User: How does this starting antibody Fv sit on its target, a DUF1488 domain-containing protein from Paraburkholderia?

Target: MHRVFSHRNFEIHVKLTEASSGLYDATFRITGGDNAGVVDELGAETRLRNGPFTPERALQIAEEVGQVTIDAVIGEDAS

Starting design: VH: EVQLVESGGGLVQPGRSLRLSCTTSGFTFSNYNMSWFRQAPGKGLEWVGFIRSKAFGETAEYAAFVKGRFTISRDDSRSIAYLQMTSLKPEDTAVYYCSRFLLFSSAAAYWGQGTLVTVSS VL: DILMTQTPLSLSVTPGQPASISCKSSQSLLNAFGGSWLYWYLQKPGQSPQLLIYEASRRLSGVPERFSGSGSGTDFTLKIRRVEAEDVGVYYCMQTYGDSYTFGQGTKVEIK

Computed backbone of the complex, before any changes:
């Protein structure tokens, strides 16, 4: 399952992988940004490790984490 | 720029406790997941554990060898990570490193210089 | 725990010649986006480890272009196209797929 959230000209891509009946692990990637420092800090992928979760909860957490990460990356870049 | 400085290492007897500190600067500490690694003299690298940022739930995970003996914590107001070690064994003798992950990755991109812990009678 | 096996454990290289280090995992490290949770570190003599490559093939900014990572799943390679004197040290692969993060044994690279 793949869901995309938009935040401040970035995209949060979330993929859910079933870990057990009705419970999922989430892997997510943030795309966007326009300089090398931001690209490195976003890395490539990460995951929620304190799961598994229901699909609804996994998506909620991934969106919230993604939004905070994007805000942090913009804040680290602000002059 | 980004700086991490470990402190609190030293000689300690088996069965005793020791608290390591990782003092950081040059970044917004509260946004980052932090990790501890170790390296026994003449040996390879070993992961000890990590603690998540608030955004990721502020929880810690540990390598299996820890078996409840170590606790990782953080003080975001002071920009410090801690490694509390208890029930120390001679095999815990190592240089301990703190590290900052990249913001959105388990890539440990920034490392301190390490602090030596020697567990010996 | 996921076992990480590096070969060779030691490498002696003439300056300007290529070097290649293999890392094999006991389980697939493939993530949901098709990348692999595999990382390469260099520890120079007397220094802390430094990250070279993340997600198997992504070079960290500031790392020289002579370093490249490749592979997917269980088989990974770090290549140094032309070894320089400052490249001596111990190279480690690490995985973050498992519950515990684990390293390979290390590959010592020396200049001959």
């Amino acid at each position: 399952m793949h869901r995309v959230f938009s935040h401040r000209n970035f995209e949060i891509h979330v993929k859910l992988t079933e870990a057990s009946s009705g419970l999922y692990d989430a892997t997510f990637r943030i795309t966007g940004g326009d300089n090398a420092g931001v690209v490195d800090e976003l890395g490539a992928e990460t995951r929620l490790r304190n799961g598994p979760f229901t699909p609804e909860r996994a998506l909620q957490i991934a969106e919230e984490v993604g939004q905070v990460t994007i805000d942090a990356v913009i804040g680290e870049d602000a002059s | 720029e980004v700086q991490l400085v470990e402190s609190g290492g030293g000689l300690v007897q088996p069965g005793r406790s020791l608290r390591l500190s990782c003092t950081t600067s040059g970044f917004t500490f509260s946004n980052y997941n932090m990790s501890w690694f170790r390296q026994a003299p003449g040996k390879g690298l070993e992961w000890v554990g990590f603690i998540r940022s608030k955004a990721f739930g502020e929880t810690a995970e540990y390598a299996a060898f820890v078996k409840g003996r170590f606790t990782i914590s953080r003080d975001d107001s002071r920009s410090i990570a801690y490694l509390q070690m208890t029930s120390l064994k001679p095999e815990d003798t190592a240089v301990y490193y703190c590290s900052r992950f990249l913001l959105f990755s388990s890539a440990a991109a920034y490392w301190g210089q390490g602090t030596l812990v020697t567990v010996s009678s | 725990d996921i076992l990480m096996t590096q070969t060779p454990l030691s490498l002696s290289v003439t300056p300007g010649q290529p070097a290649s280090i293999s890392c094999k995992s006991s389980q697939s490290l493939l993530n949901a986006f098709g990348g692999s949770w595999l990382y390469w570190y260099l520890q120079k003599p007397g220094q802390s480890p430094q990250l070279l490559i993340y997600e198997a093939s992504r070079r960290l900014s500031g790392v020289p272009e002579r370093f490249s990572g490749s592979g997917s799943g269980t088989d990974f390679t770090l290549k140094i196209r032309r070894v320089e004197a400052e490249d001596v040290g111990v190279y480690y692969c690490m995985q973050t797929y498992g519950d515990s993060y684990t390293f390979g044994q290390g590959t010592k690279v020396e200049i001959k």

Reply: Heavy-chain CDR3 lies against target E41 and the helix bearing T69, A72 and V73. Light-chain CDR1 covers the strands around target K15 and T27, CDR2 meets target D40, and CDR3 follows the loop holding target R47 and R49. Numbering is sequential along each chain. All structures and binding effects here are computed, not measured.

User: What does the first candidate, F to G at heavy-chain position 104, do?

Reply: It is predicted to strengthen binding and is carried forward. The phenylalanine nestles against target F28, R29, I30, L42, T46 and T69. Glycine gives that up but keeps a backbone hydrogen bond to target E41 and adds one to T46. Removing the ring may let the loop's backbone fit better.

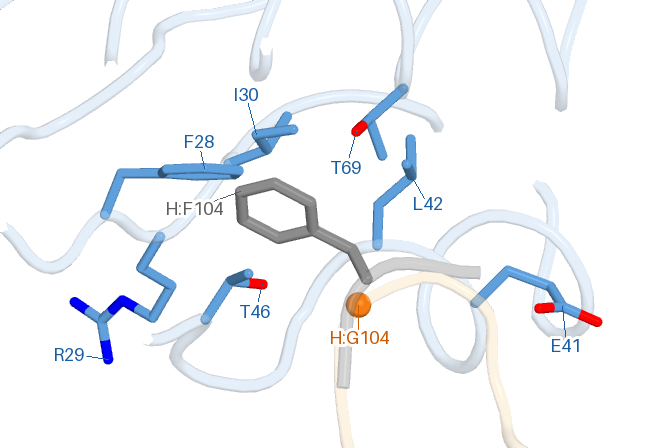
Heavy-chain F to G at position 104 near target F28, E41 and T46, with the old side chain gray, the new orange and target residues blue. Each close-up shows one of several predicted models, with close polar atoms joined by dashes; only those that persist from model to model count as bonds in the text.

User: And R to E at heavy-chain position 52?

Reply: Predicted binding strengthens. The arginine sits beside target R49, positive against positive, whereas glutamate forms a salt bridge with it, plausibly turning repulsion into attraction. Light-chain Y101 also gains a hydrogen bond to target R49. The best design so far now carries both substitutions.

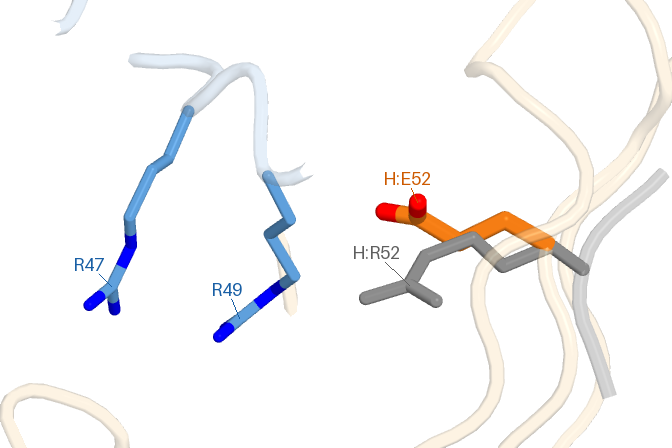
Heavy-chain R to E at position 52, with target R47 and R49.

User: What about heavy-chain R to N at position 100 with L to D at position 102?

Reply: Together they are predicted to weaken binding greatly. The arginine forms a salt bridge with target E41, and the leucine rests against it. This candidate cannot be placed reliably, so its contacts are unknown, though extra negative character probably suits this acidic patch poorly.

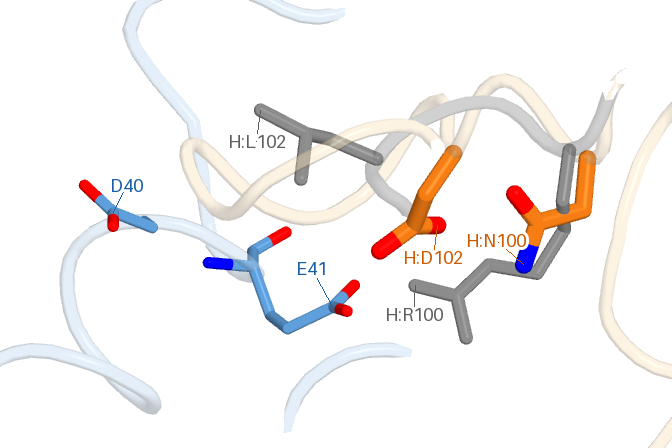
Heavy-chain R to N at position 100 and L to D at position 102, overlaid on the earlier pose beside target D40 and E41.

User: T to N at heavy-chain position 28?

Reply: Predicted binding is essentially unchanged, and threonine stays. Its hydrogen bonds to target E76 give way to a glancing contact, suggesting that they contribute little.

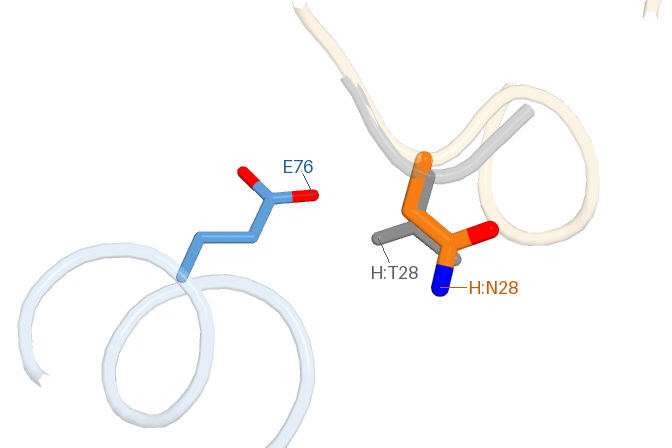
Heavy-chain T to N at position 28, with target E76.

User: How does Y to D at heavy-chain position 32 fare?

Reply: It is expected to weaken binding sharply. The tyrosine lies against target E76 and hydrogen-bonds to it. With aspartate the antibody sits differently, and this residue only grazes target E64 and V68. Repulsion from target E76 may drive the shift.

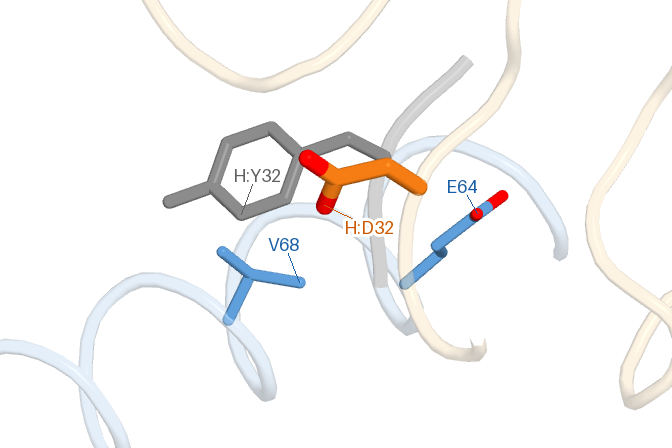
Heavy-chain Y to D at position 32 near target E64 and V68, with the old binder overlaid on the new pose.

User: Suppose G to L at heavy-chain position 57 comes with Y to V at light-chain position 101?

Reply: The pair is predicted to weaken binding. Leucine makes fuller contact with target N50 than glycine does, but valine loses the tyrosine's hydrogen bond to target R49. That loss may dominate, although the two effects cannot be separated.

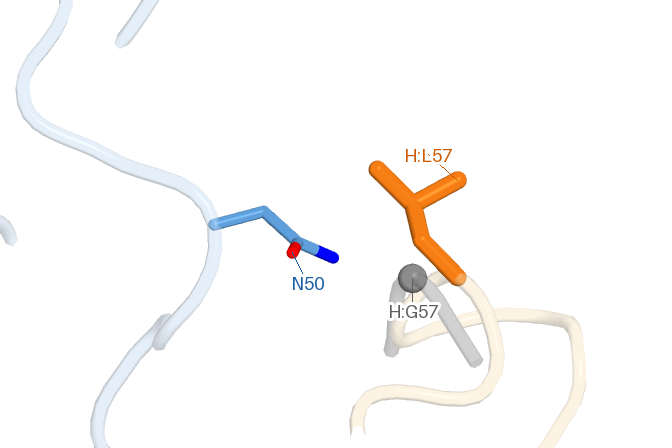
Heavy-chain G to L at position 57, with target N50.

User: And T to Y at light-chain position 96?

Reply: Modelled binding weakens. A backbone hydrogen bond to target R47 is exchanged for packing and a hydrogen bond with R49. Meanwhile, heavy-chain E52 and light-chain Y101 lose their bonds to target R49, so the new ring seems to displace existing partners.

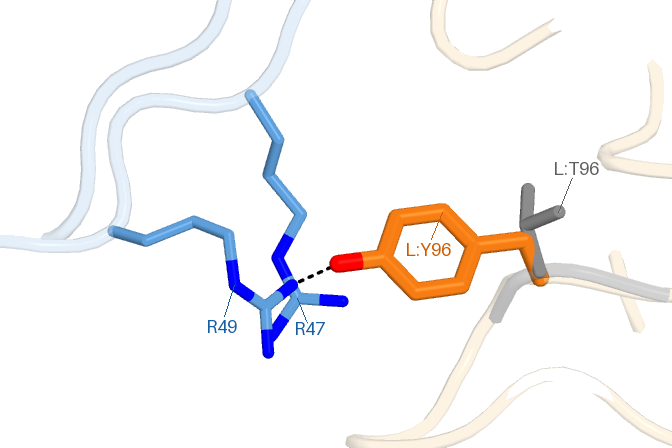
Light-chain T to Y at position 96, with target R47 and R49.

User: What happens with Y to H at heavy-chain position 32?

Reply: This is predicted to weaken binding. Histidine still hydrogen-bonds to target E76 but lacks the tyrosine's packing, and heavy-chain L102 loses its packing against target E41. The larger ring appears to matter beyond its hydrogen bond.

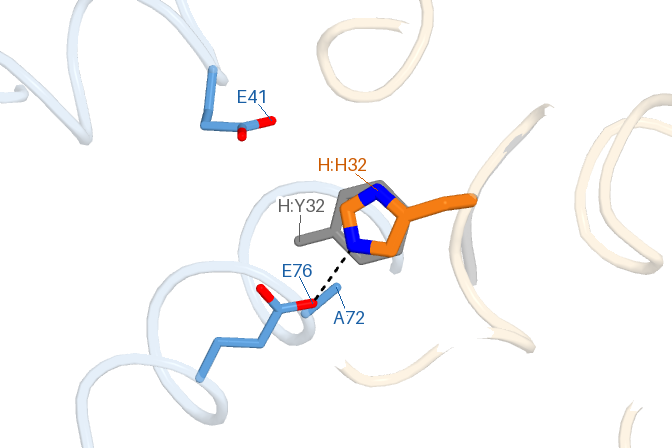
Heavy-chain Y to H at position 32, with target E41, A72 and E76.

User: F to Y at heavy-chain position 50?

Reply: Weaker binding is predicted. The ring stays against target R49 and adds a hydrogen bond, while light-chain Y54 loses its packing against target D40. These contacts do not clearly explain the result.

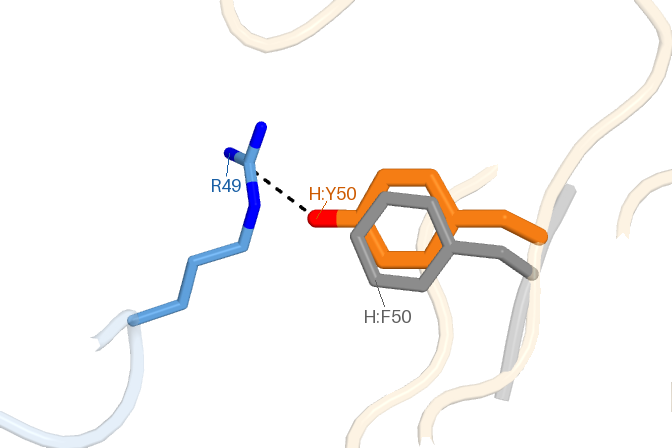
Heavy-chain F to Y at position 50, with target R49.

User: What about L to I at heavy-chain position 102?

Reply: It is predicted to weaken binding greatly. Both side chains rest against target E41, although light-chain Y54 again loses packing with target D40. Isoleucine branches nearer the backbone and might strain the loop, but the contacts leave so large an effect unexplained.

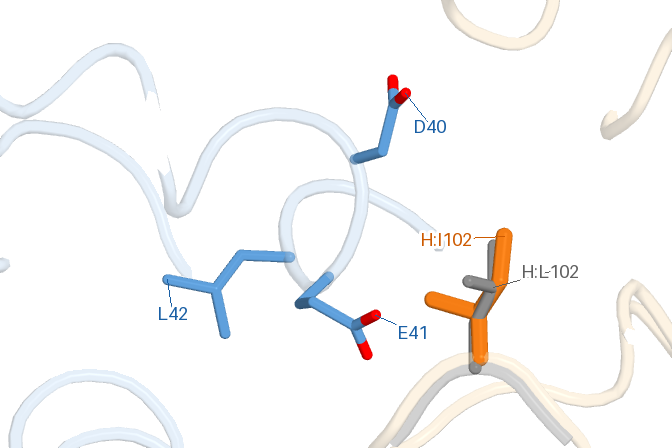
Heavy-chain L to I at position 102, with target D40, E41 and L42.

User: And F to D at light-chain position 33?

Reply: Computed binding weakens sharply. The phenylalanine spreads across target H13, K15, T27, F28, R29 and E45. Aspartate forms salt bridges with target K15 and R29 but sits near the negative E45. Charge pairing apparently cannot replace the ring's broad coverage.

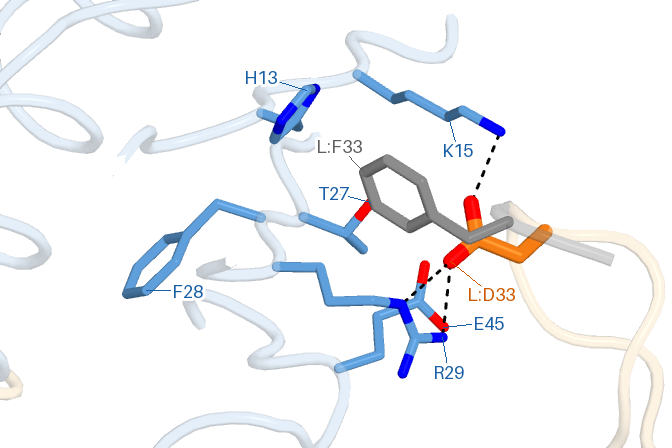
Light-chain F to D at position 33, with target H13, K15, T27, F28, R29 and E45.

User: How about Y to D at light-chain position 101?

Reply: Much weaker binding is expected. The tyrosine hydrogen-bonds to target R49, which aspartate scarcely reaches, and heavy-chain E52 loses its salt bridge there too. Despite its complementary charge, aspartate is probably too short.

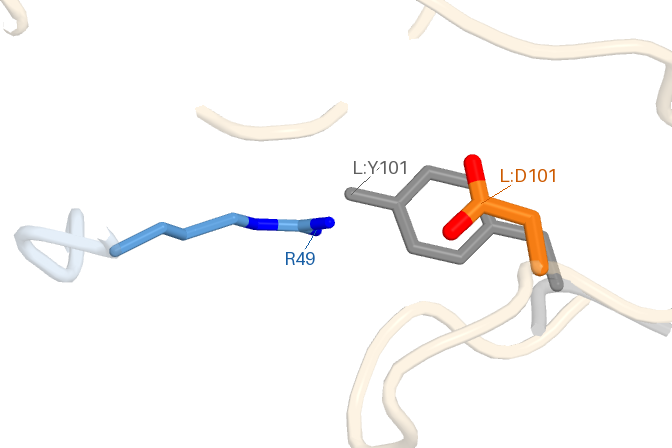
Light-chain Y to D at position 101, with target R49.

User: S to R at light-chain position 61?

Reply: That substitution is predicted to weaken binding. Serine hydrogen-bonds to target D40 and the backbone of A36, whereas arginine only brushes them. Light-chain Y54 also loses its hold on target D40, suggesting that the long side chain disturbs a close fit.

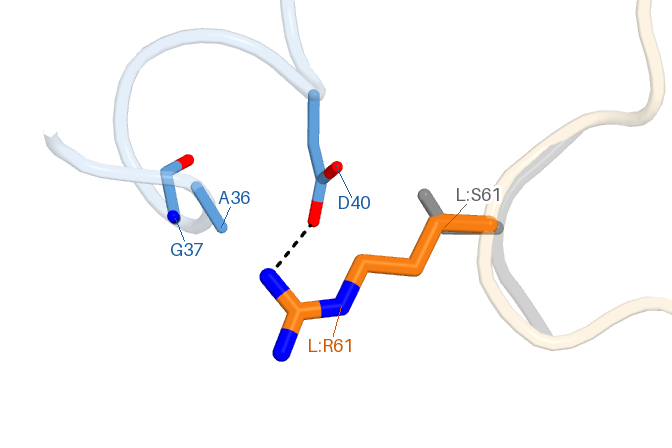
Light-chain S to R at position 61, with target A36, G37 and D40.

User: What of heavy-chain F to K at position 50 with E to Y at position 52?

Reply: Predicted binding weakens. Lysine loses the phenylalanine's packing against target R49 and finds no stable partner, while tyrosine replaces the glutamate's salt bridge with packing. Heavy-chain F56 and T59 gain hydrogen bonds to target R49, but light-chain Y101 loses its own. The more positive surroundings may disfavor that arginine, though neither substitution is isolated.

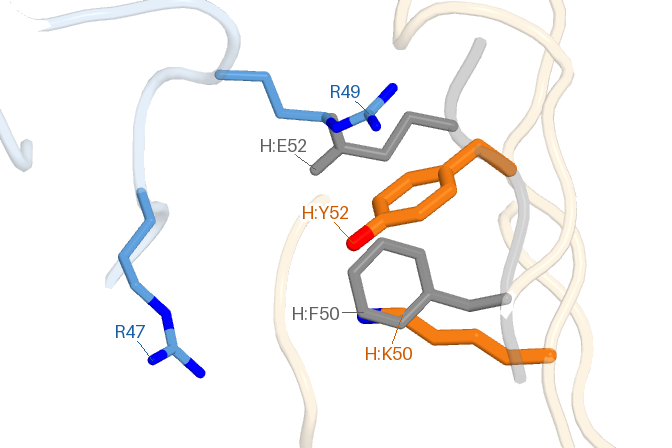
Heavy-chain F to K at position 50 and E to Y at position 52, with target R47 and R49.

User: And G to Y at heavy-chain position 104?

Reply: It is predicted to weaken binding severely. Tyrosine adds packing against target I30, E41, A44, T46 and T69, where glycine offers only backbone bonds. However, heavy-chain E52 loses its salt bridge to target R49, and light-chain hydrogen bonds to target D40 and E45 disappear. As with phenylalanine, bulk here seems to compromise the wider fit.

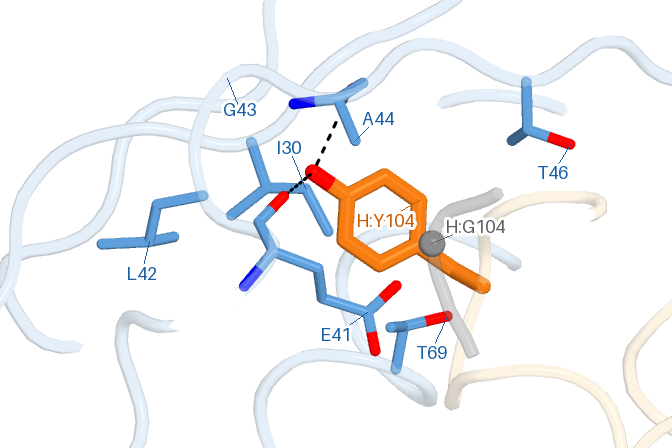
Heavy-chain G to Y at position 104, with target I30, E41, A44, T46 and T69.

User: What about F to A at heavy-chain position 50 with W to D at light-chain position 37?

Reply: This candidate is predicted to strengthen binding, and both substitutions are kept. The tryptophan lies against target E45 and R47, while aspartate forms a salt bridge with R47. Alanine gives up the phenylalanine's contact with target R49, whose salt bridge switches from heavy-chain E52 to heavy-chain E61. Better charge pairing may explain the gain, but neither substitution can be credited alone.

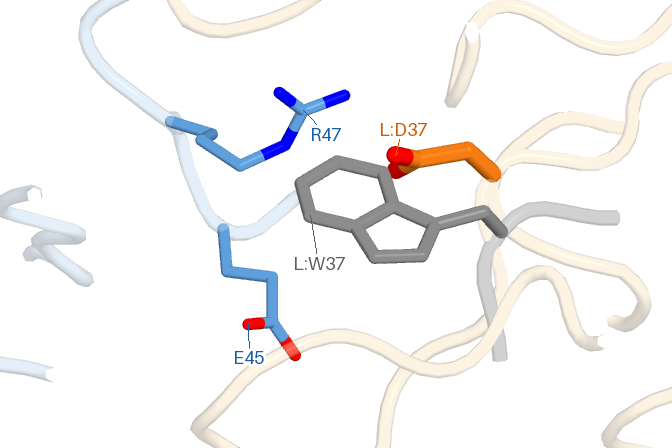
Light-chain W to D at position 37, with target E45 and R47.

User: Which design is best overall?

Reply: That last candidate, which is predicted to bind far more strongly than the start, with a confidently modelled interface. It carries heavy-chain A50, E52 and G104, plus light-chain D37.

Final design: VH: EVQLVESGGGLVQPGRSLRLSCTTSGFTFSNYNMSWFRQAPGKGLEWVGAIESKAFGETAEYAAFVKGRFTISRDDSRSIAYLQMTSLKPEDTAVYYCSRFLLGSSAAAYWGQGTLVTVSS VL: DILMTQTPLSLSVTPGQPASISCKSSQSLLNAFGGSDLYWYLQKPGQSPQLLIYEASRRLSGVPERFSGSGSGTDFTLKIRRVEAEDVGVYYCMQTYGDSYTFGQGTKVEIK

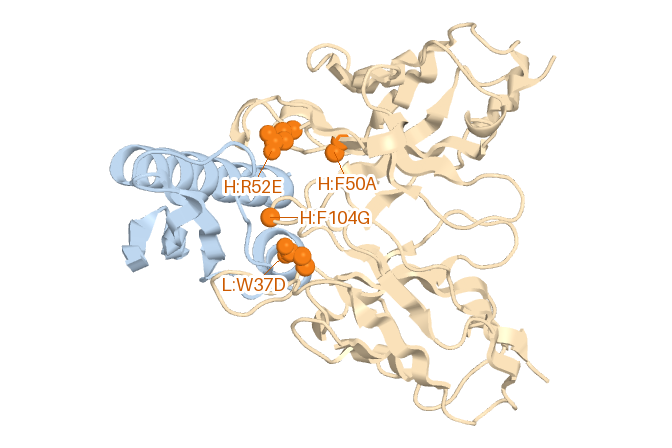
The final complex, with the target pale blue, the binder pale orange and side chains that differ from the start as orange spheres.

User: So what does this target want from a binder?

Reply: The predictions favor acidic partners within reach of target R47 and R49: glutamate over arginine at heavy-chain position 52, and light-chain D37 combined with a small heavy-chain A50, with heavy-chain E61 then meeting target R49. They favor aromatic rings at light-chain F33 over the target's strands, light-chain Y101 beside target R49, and heavy-chain Y32 against target E76. Around target D40 and E41, they favor keeping heavy-chain R100 and L102, with small residues at heavy-chain G104 and light-chain S61.

They disfavor bulk at heavy-chain position 104 or light-chain positions 61 and 96, isoleucine at heavy-chain position 102, and aspartate in place of those three rings, even where a positive target residue lies nearby.